# Editing a nanobody against a BON domain-containing protein

The target is a BON domain-containing protein from unclassified Elusimicrobiota: MAIIETIFPPRARGWITLALAVAFTACGPSLRDMDLSDAGITARVRAELKAHEEINVQYLDVNTHMRAVTLSGIVGSYEEKRQIESVVRRVKGVQAVMANLVIQE

The starting binder is a nanobody, numbered sequentially along its chain: QVQLVESGGGLVQAGGSLRLSCAASGSIVSINIVGWYRQAPGKQRELVAAITASGIAKYADSVKGRFTISRDNAKNTVYLQMNSLKPGDTAVYYCNLAVWVRGVQHNYWGQGTQVTVSS

All structures and binding changes here are computed predictions, and none is confirmed by measurement.

## I31->L

Binder I31, in CDR1, rests against target N100, and the edit replaces it with its isomer leucine. The variant is predicted to perform better than the starting design and becomes the current lead. L31 lies against target T70 instead. Moving the branch point outward probably lets the side chain settle more comfortably on that strand.

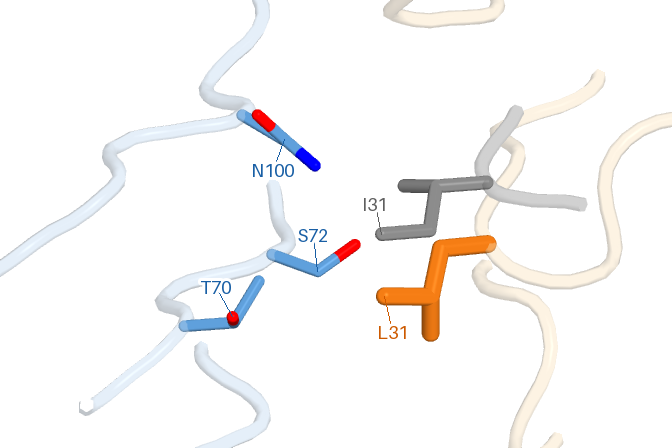
Binder edit I31->L, with the old side chain gray, the new one orange, and target T70, S72 and N100 blue. Dashes in these pictures mark polar contacts in a single prediction; the text counts only contacts that most of the models share.

## A57->S

Binder A57, in CDR2, only grazes target Y59, and serine adds a hydroxyl. The variant is expected to bind about as strongly as the current lead, so alanine stays. S57 makes the same glancing contact, which suggests that the hydroxyl finds little to do.

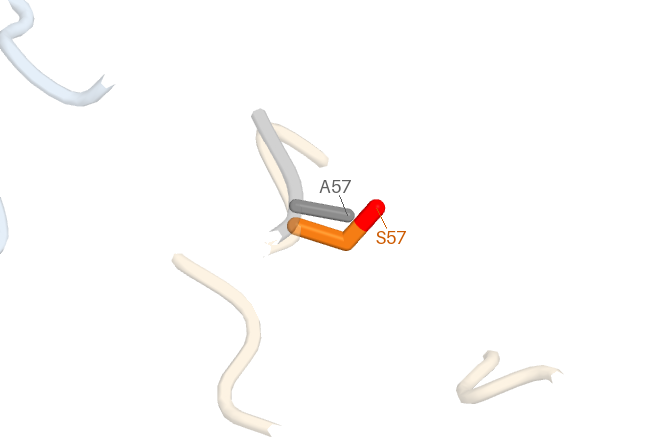
Binder edit A57->S, with no target residue near enough to draw.

## I33->L

Binder I33, in CDR1, sits against target strand residues G73 and V102. With leucine here, the predicted binding verdict is a loss, and the edit is dropped. L33 keeps those partners and also reaches target I74. An added contact need not help: the shape of isoleucine may simply fit this surface better.

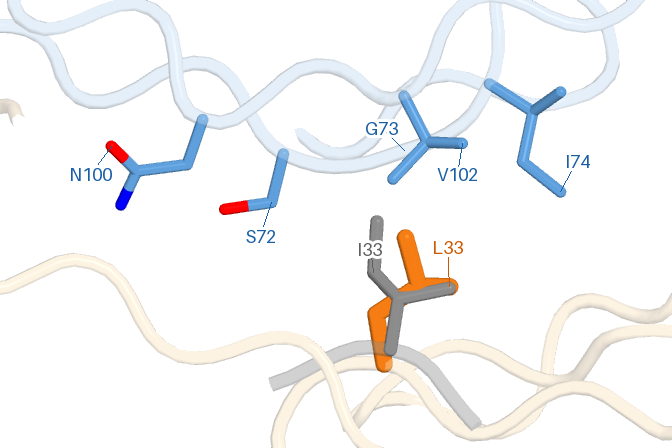
Binder edit I33->L beside target G73, I74 and V102.

## K58->Y

Binder K58, in CDR2, lies along target Y59 and I74. With tyrosine in its place, modelled affinity seems about the same as that of the current lead, which keeps lysine. Y58 holds these contacts and extends to target Q104. Its ring can plausibly stand in for the long hydrocarbon stem of lysine.

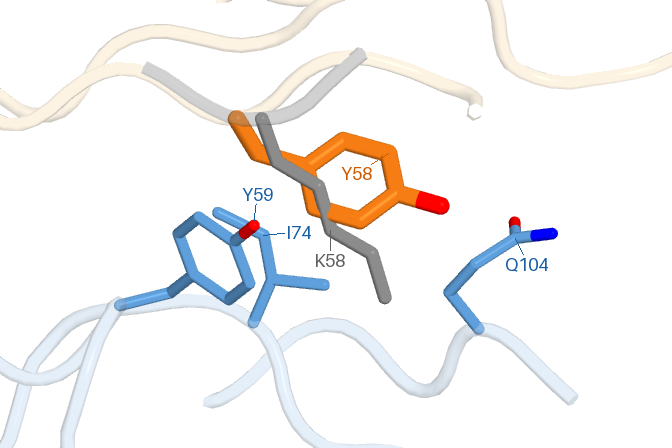
Binder edit K58->Y beside target Y59, I74 and Q104.

## K58->V

The same binder lysine, against target Y59 and I74, now becomes a short, branched valine. This variant is predicted to perform far worse than the current lead and is discarded. It cannot be placed reliably on the target. Since lysine and tyrosine both serve, reach probably matters more here than charge.

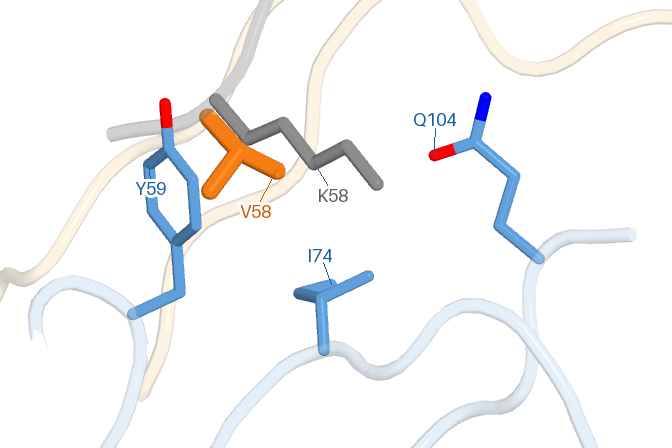
Binder edit K58->V with target Y59, I74 and Q104.

## S54->F

Binder S54, in CDR2, forms a hydrogen bond to target D61. The phenylalanine variant is expected to bind far less strongly than the current lead, so serine stays. F54 presses against target D61 and N63 without that bond. The likely cost is covering a carboxylate with a nonpolar ring while removing its polar partner.

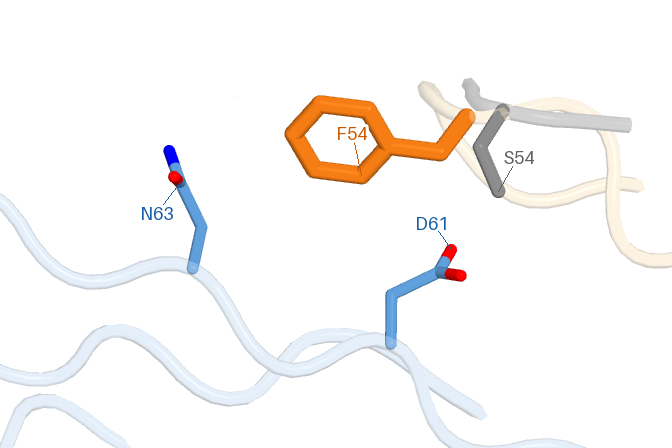
Binder edit S54->F beside target D61 and N63.

## Q105->I

Binder Q105, in CDR3, brushes target L101 and V102. For isoleucine, the computed binding verdict is a large loss, and the edit is dropped. No dependable bound arrangement emerges. The light contacts of glutamine do not explain so large an effect, though a branched, nonpolar residue might alter the loop's shape.

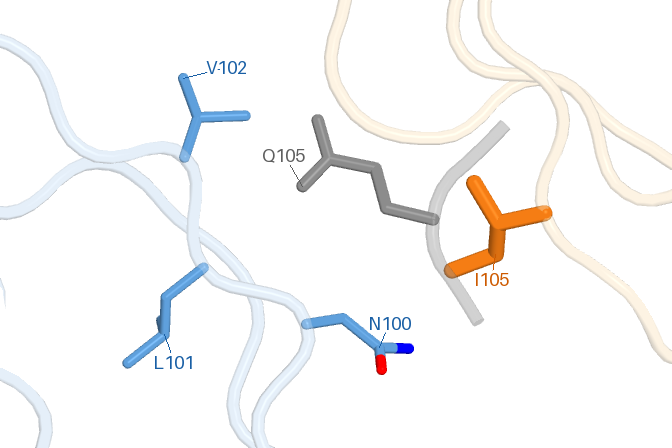
Binder edit Q105->I, with the variant laid onto the earlier design's pose, near target N100, L101 and V102.

## I56->E

Binder I56, in CDR2, nestles against target Y59 and D61. With glutamate here, predicted affinity appears far lower than that of the current lead, which stands. The variant's position on the target is uncertain. Plausibly, the edit both removes nonpolar packing and brings a negative charge too near target D61.

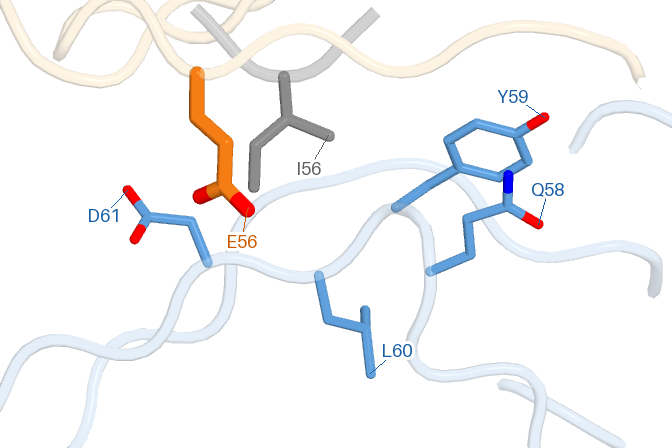
Binder edit I56->E with target Q58, Y59, L60 and D61.

## W100->Y

Binder W100, in CDR3, spreads across target strand residues N100, L101 and V102. The tyrosine variant is predicted to perform far worse than the current lead and is set aside. Its complex cannot be modelled with confidence. Being aromatic is apparently not enough, and the broad indole of tryptophan may be needed to cover this stretch.

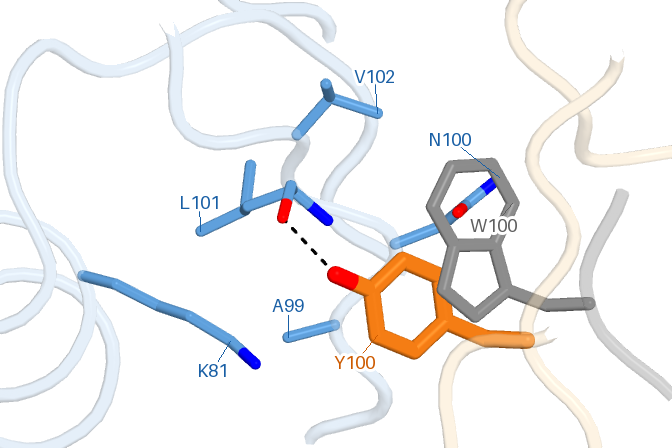
Binder edit W100->Y with target N100, L101 and V102.

## I56->F

Binder I56, against target Y59 and D61, next becomes phenylalanine. The variant is expected to bind far less strongly than the current lead and is not kept. It yields no trustworthy placement. Phenylalanine preserves the nonpolar character, so the trouble probably lies in its bulk or flat shape.

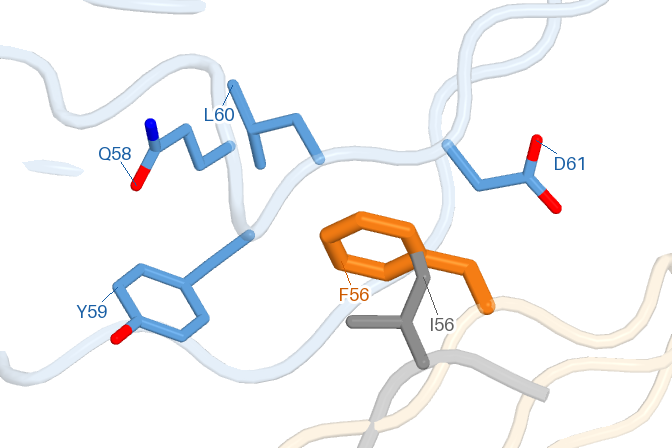
Binder edit I56->F with target Q58, Y59, L60 and D61.

## I33->V

Valine shortens binder I33, which contacts target G73 and V102, by one carbon. The predicted binding verdict is a loss, so isoleucine stays. V33 meets the same partners, perhaps less snugly. Taken with the leucine variant, this suggests that both length and branching matter here.

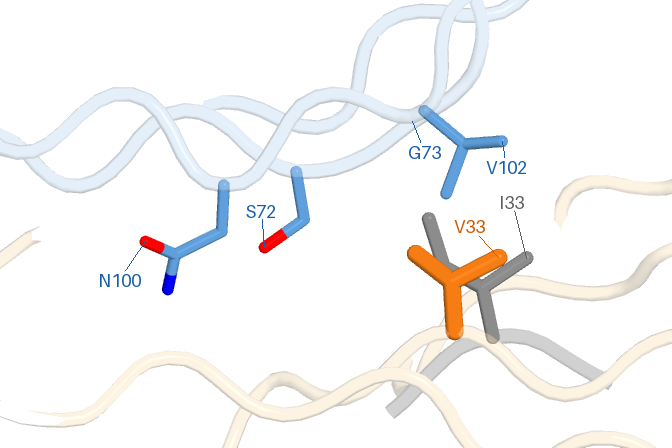
Binder edit I33->V beside target S72, G73, N100 and V102.

## G103->E

Binder G103, in CDR3, just skims target M98. With glutamate, computed affinity seems level with that of the current lead, and glycine is retained. E103 makes only faint contact with target V97 and M98. The new charge probably stays mostly in solvent at the rim of the interface.

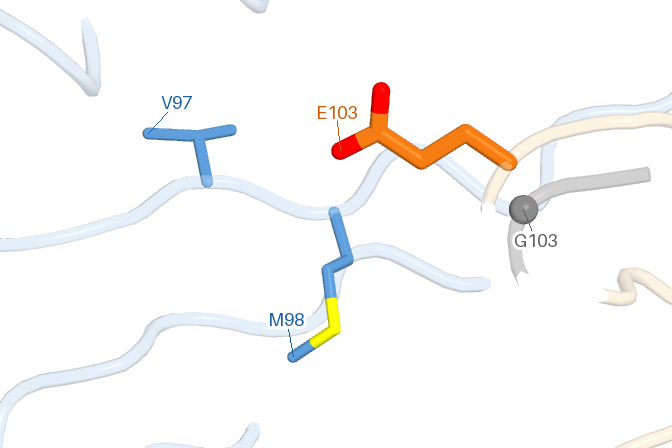
Binder edit G103->E near target V97 and M98.

## I56->V

Binder I56, lying against target Y59 and D61, is now trimmed to valine. The variant is predicted to perform worse than the current lead and is dropped. V56 keeps those partners, while binder I33 and T52 gain packing against target S72. Valine costs less than glutamate or phenylalanine, probably because it resembles isoleucine, but it may underfill the space.

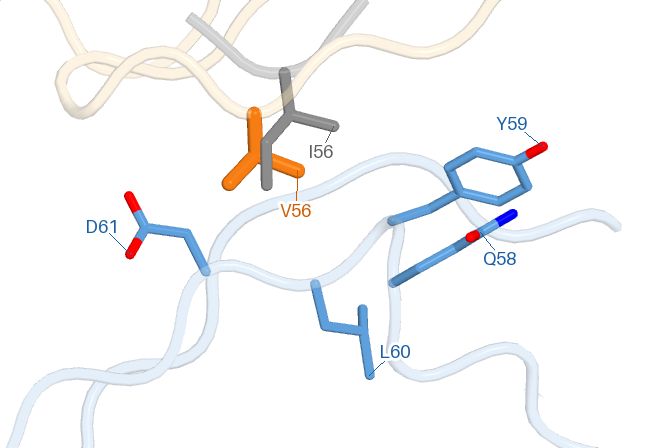
Binder edit I56->V beside target Q58, Y59, L60 and D61.

## Y59->S

The binder's own Y59, in CDR2, has no lasting contact with the target. The serine variant is expected to bind more strongly than the current lead and replaces it, carrying I31->L along. S59 only grazes target Q104, but neighboring binder K58 gains a hydrogen bond to that residue. The benefit may be indirect, with removal of the ring letting this segment adjust.

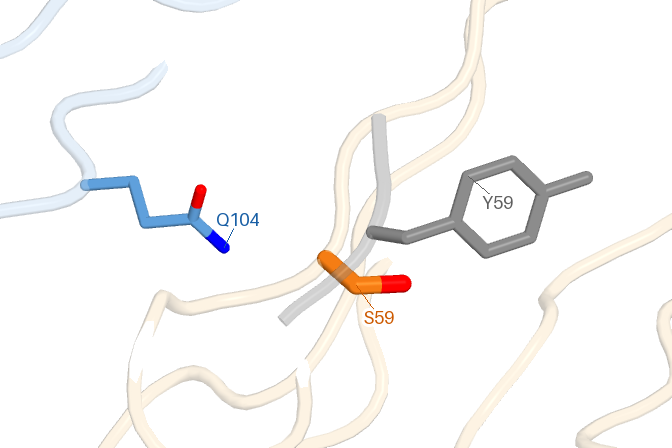
Binder edit Y59->S near target Q104.

## W100->Q

Binder W100, covering target N100, L101 and V102, becomes a flexible, polar glutamine. The computed binding verdict is a loss, and tryptophan stays. Q100 lies against target M98 and N100. Target N100 also gains packing from binder I33 and backbone hydrogen bonds with binder L31 and A98. These apparently fail to make up for losing the indole's contact with target L101 and V102.

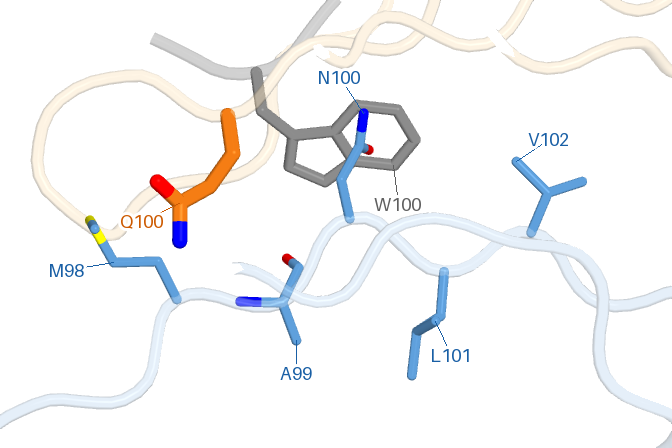
Binder edit W100->Q beside target M98, N100, L101 and V102.

## T52->M

Binder T52, in CDR2, hydrogen-bonds to target D61 in the starting design but now only brushes target S72 and G73. With methionine, predicted affinity seems lower than that of the current lead, so threonine stays. M52 presses on target D61, S72 and G73, while D61 loses its hydrogen bond from binder S54 and its packing with binder I56. The longer side chain probably crowds out its neighbors.

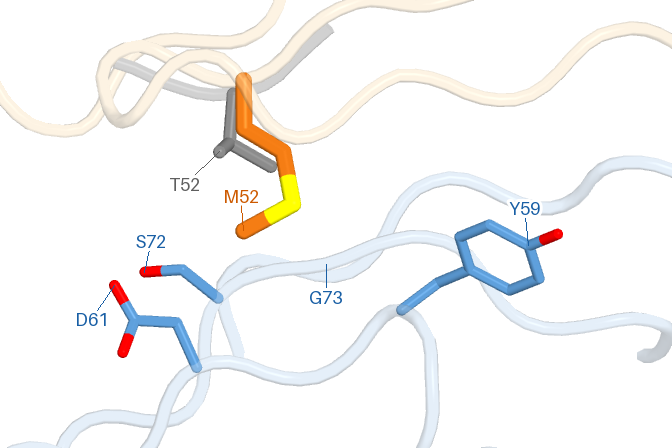
Binder edit T52->M beside target Y59, D61, S72 and G73.

## R102->P

Binder R102, in CDR3, makes no persistent target contact. The proline variant is predicted to perform worse than the current lead and is discarded. P102 does not engage the target either, so contacts offer no explanation. Proline restricts the backbone and may disturb the loop that presents binder W100.

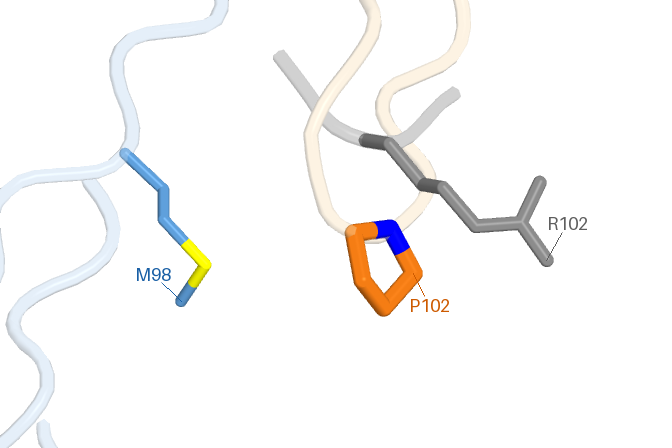
Binder edit R102->P with target M98.

## N107->R

Binder N107, also in CDR3, has no regular partner on the target. The arginine variant is expected to bind about as strongly as the current lead, which keeps asparagine. R107 finds no partner either, yet contacts shift elsewhere. Binder L31 gains a backbone hydrogen bond to target N100, binder I33 meets that same residue, and binder L47 reaches target V102. Meanwhile, binder K58 loses its bond to target Q104, and binder W100 loses its packing on target N100 and L101. The gains and losses may roughly cancel.

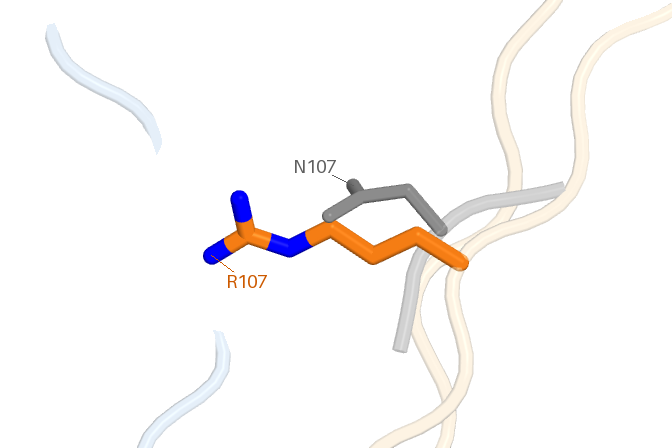
Binder edit N107->R, with the old binder laid onto the new pose and no target residue near enough to draw.

## The final design and what the target favors

The best design overall carries I31->L and Y59->S: QVQLVESGGGLVQAGGSLRLSCAASGSIVSLNIVGWYRQAPGKQRELVAAITASGIAKSADSVKGRFTISRDNAKNTVYLQMNSLKPGDTAVYYCNLAVWVRGVQHNYWGQGTQVTVSS

It is predicted to bind better than the starting design, and its interface is modelled with moderate confidence.

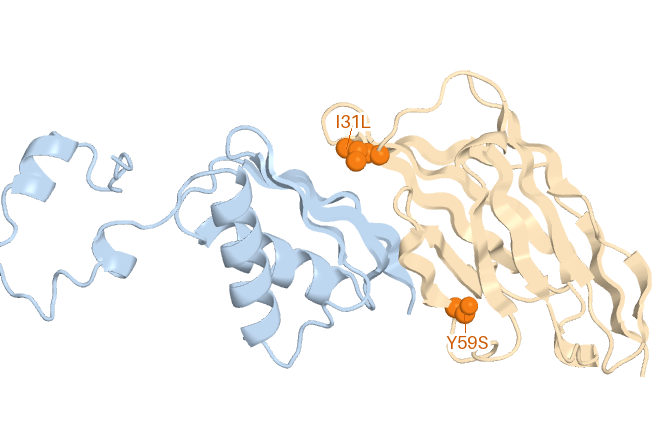
The whole final complex, with the target pale blue, the binder pale orange, and side chains that differ from the start as orange spheres.

The predictions favor closely fitted nonpolar side chains over the target's strands: binder L31 on target T70, binder I33 on target G73 and V102, and binder W100 across target N100 to V102. Binder A50 and framework residue L47 add packing on target I74 and Q104 respectively, though no variant tests them.

In CDR2, they favor serine at binder position 54 to hydrogen-bond with target D61, and isoleucine at 56 to fit against target Y59 and D61. Binder position 58 appears to need reach, from lysine or tyrosine. Serine is preferred to tyrosine at binder position 59, possibly because it helps binder K58 bond to target Q104.

The predictions disfavor reshaping binder I33, I56 or W100, even conservatively, and shortening binder K58 to valine. They also argue against extra bulk or negative charge beside target D61, and against proline at binder position 102 or isoleucine at 105, although the original CDR3 residues there make little or no contact with the target.